Designing a minibinder against a Corynebacterium DUF4411 family protein

The surface this binder covers on the Corynebacterium DUF4411 family protein is mostly helical, with one short loop, and mixes nonpolar patches with many charged side chains. The starting binder has 73 residues and lays its first helix across this surface, with a few further contacts from its second. All structures and binding outcomes here are computational estimates, and none has been measured.

Target sequence: MGQRWWLKLLLLDTNVVIALEQTYPRTIFPSLWNQFAQELPLGRVFFHAEVKKELTVWNSPVSRWFQANTPDTCIIHPDEQELDELGQVADWAENLRHPKYIDAAVDEFFKVADSWLVASAKRHRFVIVTNEKPAPQSIAKVKIPDAAAYFHIPCVDTIGMFQRLGWVF

Starting binder: MSEEEKEEARRKAFRRLELVKKAIINYTVWQIGELIRKGGSAGEIRRLLEEFPRFLEKPIKEFERRLEEIERQ

Folding the sequences together gives this model.
Amino acid sequence: MGQRWWLKLLLLDTNVVIALEQTYPRTIFPSLWNQFAQELPLGRVFFHAEVKKELTVWNSPVSRWFQANTPDTCIIHPDEQELDELGQVADWAENLRHPKYIDAAVDEFFKVADSWLVASAKRHRFVIVTNEKPAPQSIAKVKIPDAAAYFHIPCVDTIGMFQRLGWVF
Amino acid sequence: MSEEEKEEARRKAFRRLELVKKAIINYTVWQIGELIRKGGSAGEIRRLLEEFPRFLEKPIKEFERRLEEIERQ
Repeated sequence: MGQRWWLKLLLLDTNVVIALEQTYPRTIFPSLWNQFAQELPLGRVFFHAEVKKELTVWNSPVSRWFQANTPDTCIIHPDEQELDELGQVADWAENLRHPKYIDAAVDEFFKVADSWLVASAKRHRFVIVTNEKPAPQSIAKVKIPDAAAYFHIPCVDTIGMFQRLGWVF
Repeated sequence: MSEEEKEEARRKAFRRLELVKKAIINYTVWQIGELIRKGGSAGEIRRLLEEFPRFLEKPIKEFERRLEEIERQ
């Protein structure tokens, strides 16, 4: 079996949860969602507080599932060290990345949970779970994998998450 | 460092502060709202309000330190 001594904890972006429900609806794949709910208290899967905000701002079926099944222990809140990392992410996005992002792209990156995800993953050594694709020449939108790559933060997609958690349906 | 280069460095330092400050404010305001919605105690809300200035203090001091560095270059 695969060696797990270097397995890091997972930090999920908002769209992983939303796209999972779209791809594997709970009414068709209840075993997947039951396994997900059972995973949440085990200390391997986490959500940033800003991701929780994005998942719960609207009253949708996935929002209700998230609120019913996600213990507070899964929610990462910033500490002073994460704020230091957010400053480094801001410096990268504004000053160090080439080609330079337009200001609106950087503004949006810091308005949504994405910048916090990168800062938090750097602070806590998480693996980020995201289905975003790198766009190394884009100036119009900051992509999580591009930011993560600069800071040497690993990313996996939804299938990579299943593999790391050993989920079989 | 030319004066033009110094002005650009100051603008970049301020922009960094703006991004971080706005993100901290947005986080704190949402968390206070959630605590109120959940019926959180006055003590819990006060703790959040006390943390907010501490979270801002370090980004502001970093900005001031950076301005002093730029001036001496």

Substitutions always refer to the binder. Each round is compared with the parent sequence, meaning the best design up to that point.

Round 1 tries W30Q+Q31F+F55K, and predicted affinity drops sharply. In the parent, Trp30 on helix 1 rests against the target's Lys53, Gln31 grazes the target's Ala49 and His77, and Phe55 on helix 2 lies on the target's Leu83. The variant has no reliable bound arrangement to inspect. Losing two aromatic contacts could be costly, but the three changes cannot be separated.

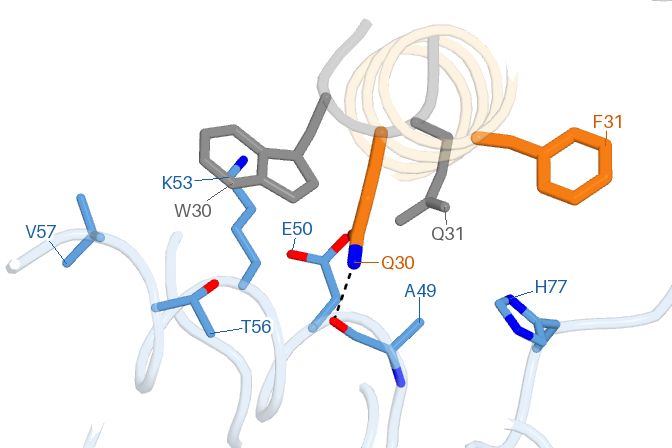
W30Q and Q31F near target Ala49, Lys53 and His77, with old side chains gray, new ones orange and target residues blue. Only one of the repeated predictions is pictured each time, with dashes for its possible hydrogen bonds; a bond that most other predictions lack is treated as absent in the text.

In round 2, modelled binding after V20Q is far worse than the parent's. Val20, on helix 1, sits against the target's Leu86, and with glutamine the binder cannot be placed with confidence. The longer polar side chain may not fit where the helices approach closely.

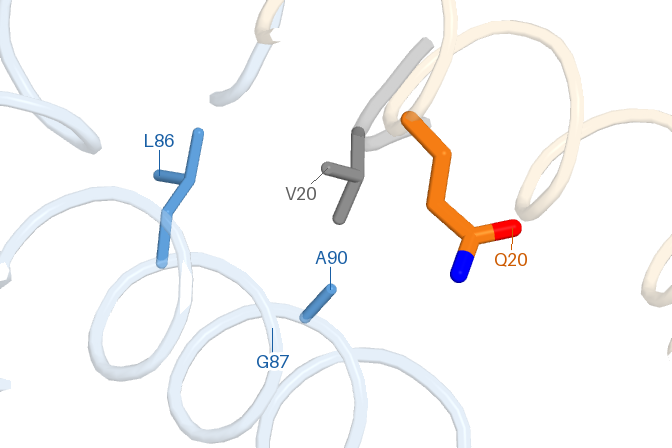
V20Q beside target Leu86, Gly87 and Ala90.

Round 3 tests W30V, which is predicted to be detrimental. Valine still touches the target's Lys53, and binder Glu34 even gains a salt bridge to target Lys52, so the contacts do not readily explain the decline.

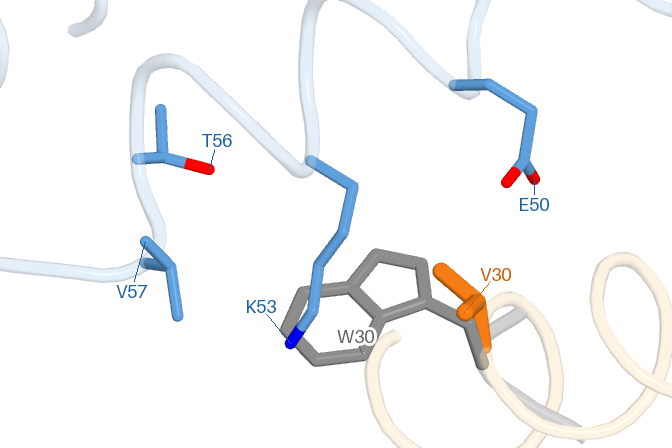
W30V with target Glu50, Lys53, Thr56 and Val57.

The R16T+F55K+K58Y variant of round 4 is predicted to bind less avidly than the parent. Binder Arg16 lies over the target's Gly87 and hydrogen-bonds to its backbone, whereas threonine touches target Ala90 and bonds to Asn95. Lys55 keeps contact with target Leu83, but Tyr58 gives up the salt bridge from Lys58 to target Asp84. Binder Leu19 also leaves target Ala90. Any of these changes could contribute.

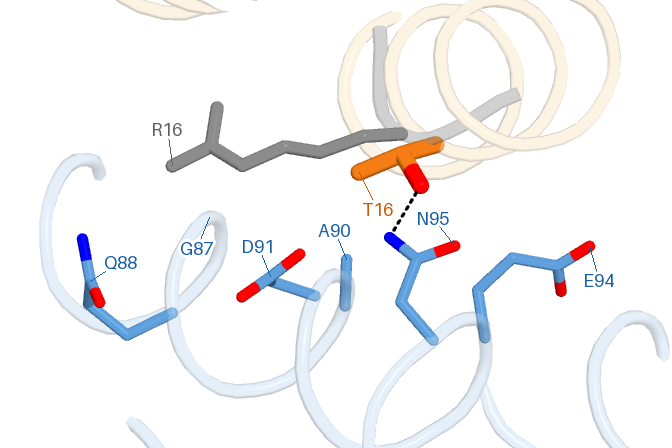
R16T near target Gly87, Ala90 and Asn95.

Round 5 brings L19F+F55S+K58H, which is expected to disfavor complex formation strongly. No dependable complex emerges. The parent's Leu19 nestles among the target's Ala90, Val106 and Phe110, where a rigid ring might be too bulky, and serine offers target Leu83 little nonpolar surface. Neither idea is tested separately here.

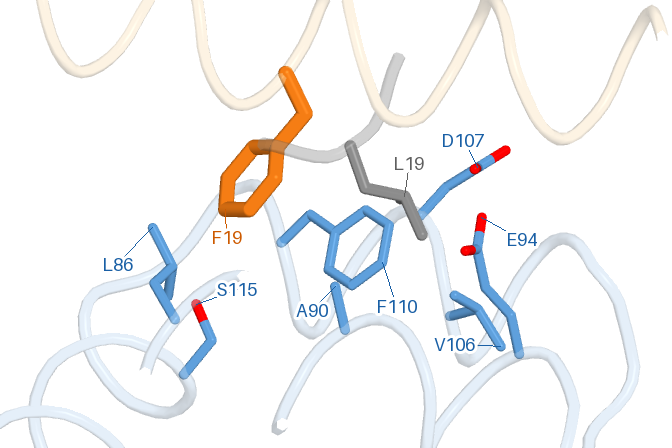
L19F among target Ala90, Val106 and Phe110.

Round 6 takes K58H alone, and predicted affinity goes up. The salt bridge to target Asp84 gives way to a helix 2 histidine that hydrogen-bonds to the target's Glu80 and Asp84 and lies against Glu80 and Leu83. A compact polar ring plausibly suits this mix of acidic and nonpolar groups. Elsewhere, binder Arg16, Trp30 and Phe55 pick up target Asp91, Val57 and Pro78, respectively. K58H is carried forward.

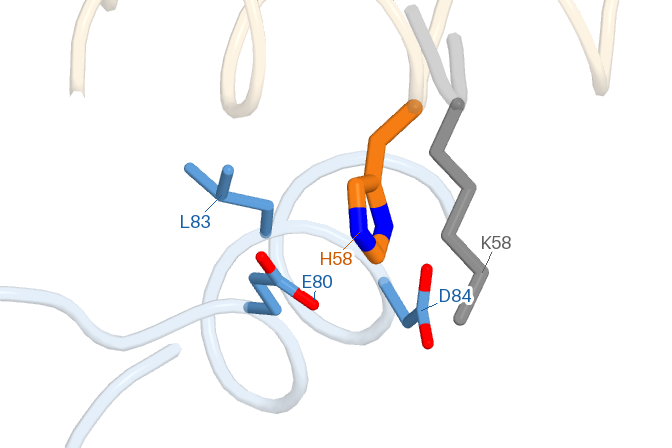
K58H with target Glu80, Leu83 and Asp84.

In round 7, computed binding after I24L+E34L+K38R is on par with the parent's. Leucine covers the target's Leu83 as isoleucine does, and binder position 34 has no lasting contact either way. Replacing Lys38 removes a close approach to the target's like-charged Lys52, while binder Trp30 loses target Val57. With no net gain, the parent stays.

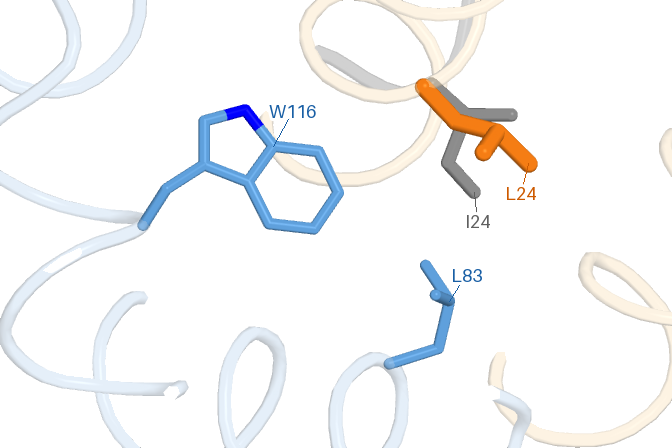
I24L beside target Leu83 and Trp116.

Round 8 tests R15M+R54M+F55L, and the predicted effect on binding is detrimental. Binder Arg15 forms salt bridges with the target's Glu94 and Asp107 and bonds to the backbone of Asp103, but uncharged methionine only leans on Glu94. Met54 loses the salt bridge from Arg54 to target Glu80. Phe55 spans target Pro78 through Glu80 as well as Leu83, while leucine reaches only Leu83. Lost charge pairing and lost coverage are both plausible causes.

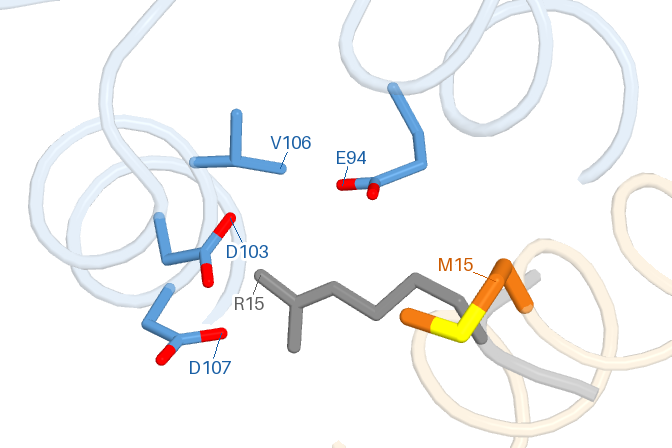
R15M facing target Glu94, Asp103 and Asp107.

The W30G variant of round 9 is expected to bind about as well as the parent, which is retained. Tryptophan covers the target's Lys53, Thr56 and Val57, while glycine scarcely reaches Lys53. The ring therefore seems dispensable in this background. The contacts leave unexplained why valine fares worse in the earlier parent.

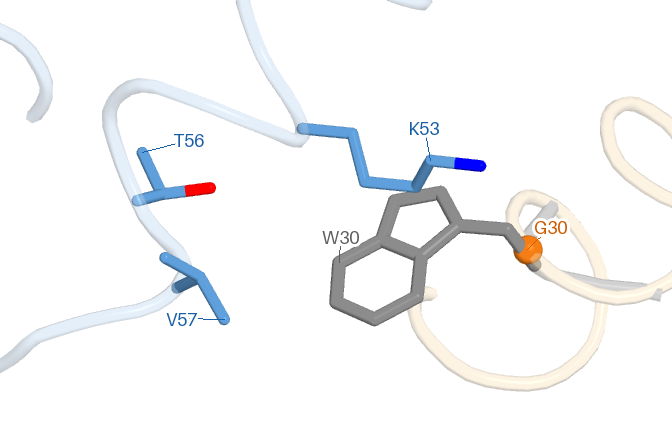
W30G near target Lys53, Thr56 and Val57.

Round 10 introduces R16W+V20N+P53E, which is predicted to favor complex formation. Trp16 keeps the hydrogen bond to the target's Gly87 backbone and spreads over Gly87, Ala90 and Asp91. Glycine leaves a flat, exposed stretch of helix that could suit a broad ring. Asn20 trades valine's contact with target Leu86 for another bond to the Gly87 backbone. Binder position 53 stays off the interface, although removing proline may steady helix 2. Binder Ile24 gains target Trp116, binder Arg66 pairs with target Asp91, and binder Lys12 leaves target Asn95. All three substitutions enter the parent sequence, with the credit unassigned.

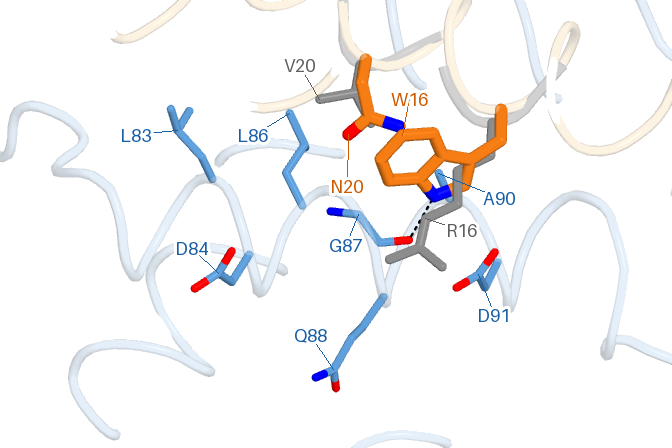
R16W and V20N along target Leu86, Gly87, Ala90 and Asp91.

Round 11 tries W16R+Q31E+H58K, and predicted affinity goes down. Arg16 holds on to the target's Gly87 but not Ala90 or Asp91, and the salt bridge from binder Arg66 disappears. Lys58 restores its salt bridge to target Asp84, while Glu31 remains as peripheral as glutamine. The result fits a preference for rings at 16 and 58 without dividing the cost between them.

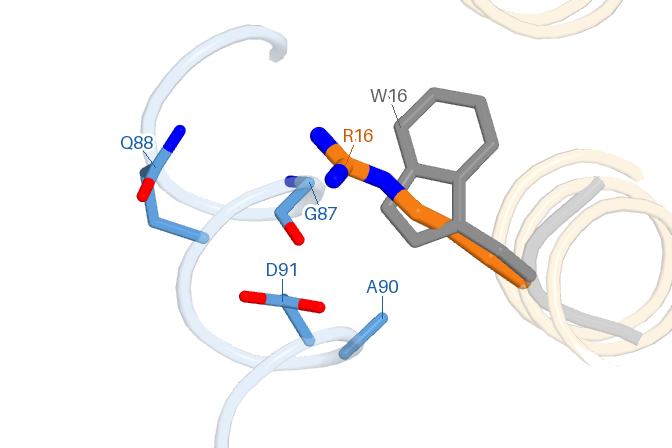
W16R over target Gly87, Ala90 and Asp91.

In round 12, modelled binding after R15N+W16R+K22R is much worse than the parent's. The short, neutral Asn15 loses all of arginine's contacts with the target's Glu94, Asp103 and Asp107. Arg16 merely touches target Gly87, and binder position 22 remains out of contact. The whole binder shifts, pulling Leu19 off target Val106 and Ile24 off target Trp116. Arg15 may help hold the helix in register, though it does not change alone.

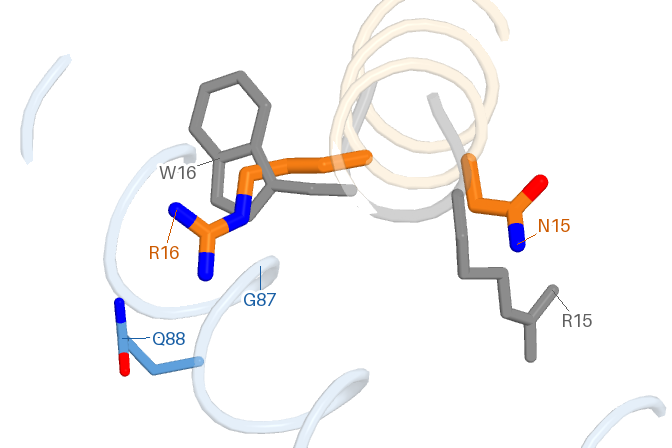
W16R and R15N near target Gly87 and Gln88, with the old binder laid onto the new pose.

Round 13 tests N20V, which is predicted to be neutral, so Asn20 stays. Valine gives up the bond to the target's Gly87 backbone and only brushes Leu86, Gly87 and Ala90. That bond appears optional, suggesting that the gain in round 10 owes more to the other substitutions. Since valine and asparagine both fit while glutamine fares badly, length probably matters more than polarity here.

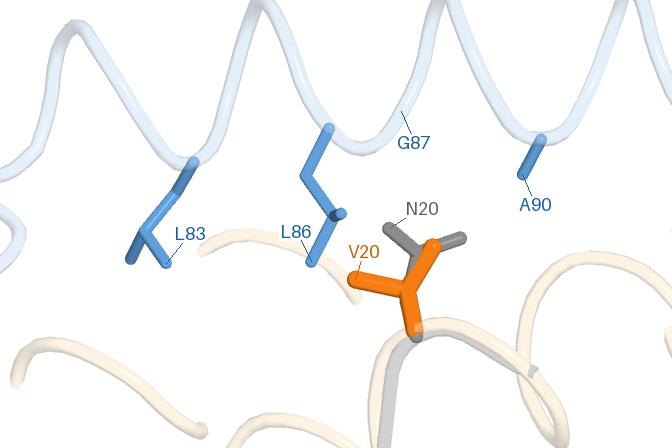
N20V beside target Leu86, Gly87 and Ala90.

The L19F+N26F+F55L variant of round 14 is predicted to bind far less avidly than the parent. Phe19 keeps the target's Phe110 but exchanges Val106 for Leu86 and Ala90. Phe26 replaces a marginal asparagine and presses on target Glu50, Pro78 and Trp116, while Leu55 retains only target Glu80. The binder moves, and its Trp16 and Asn20 lose contacts with target Gly87. The added bulk may be levering helix 1 out of place.

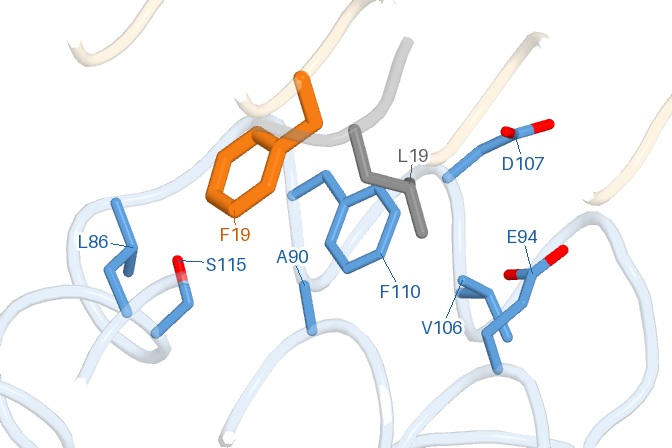
L19F with target Leu86, Ala90, Val106 and Phe110.

Round 15 makes I24Y, which is expected to disfavor complex formation. Tyrosine touches the target's Leu83 and Trp116 just as isoleucine does, but binder Phe55 loses target Pro78, and binder His58 shifts its packing from target Glu80 toward Asp84. The larger side chain may crowd the neighboring helix 2 contacts.

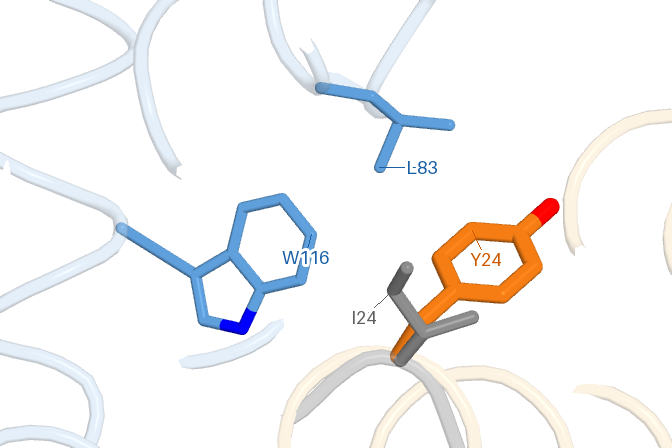
I24Y against target Leu83 and Trp116.

Round 16 tries Y27F, and predicted affinity falls steeply. The ring still sits on the target's Ala49, Glu50 and Pro78, but without the hydroxyl it cannot hydrogen-bond to target His77. Binder Trp30 also loses target Val57. Because only the hydroxyl is removed, that hydrogen bond is the likeliest explanation.

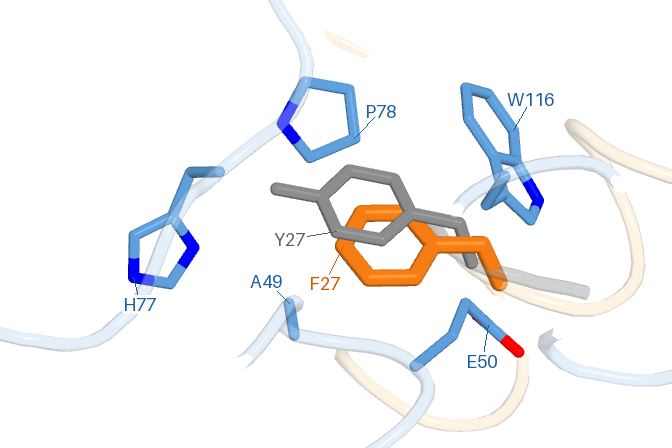
Y27F among target Ala49, Glu50, His77 and Pro78.

The best design overall comes from round 10 and carries R16W+V20N+P53E+K58H. Its modelled interface is confident, and it is predicted to bind better than the starting binder.

Final binder: MSEEEKEEARRKAFRWLELNKKAIINYTVWQIGELIRKGGSAGEIRRLLEEFERFLEHPIKEFERRLEEIERQ

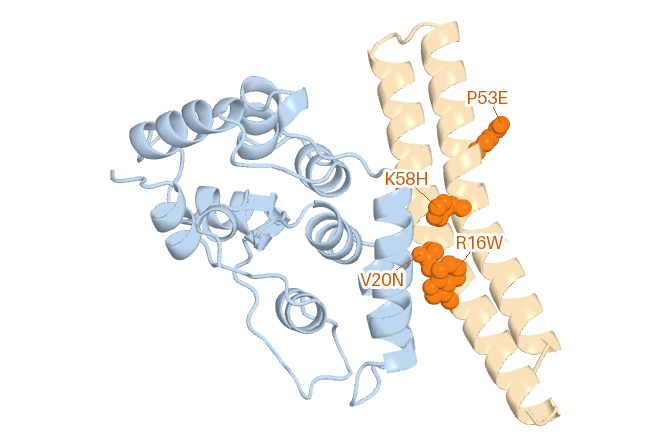
The final complex, with the target pale blue, the binder pale orange and side chains that differ from the start as orange spheres.

On helix 1, the predictions favor a tyrosine at 27 that bonds to the target's His77, a short side chain at 20, and an aliphatic residue at 24 against target Leu83 and Trp116. On helix 2, they favor histidine at 58, beside target Glu80 and Asp84. Each of these preferences is backed by a single substitution.

With evidence only from combined changes, they also favor Arg15 facing the target's Glu94 and Asp107, Trp16 over target Gly87 and Ala90, Leu19 against target Val106 and Phe110, and Phe55 across the target's Pro78 loop and Leu83. Binder position 30 gives mixed results, and changing 34 and 38 brings no evident gain. The changes to avoid, by these predictions, are removing the Tyr27 hydroxyl, putting glutamine at 20 or tyrosine at 24, and probably neutralizing Arg15, enlarging Leu19 or replacing Phe55.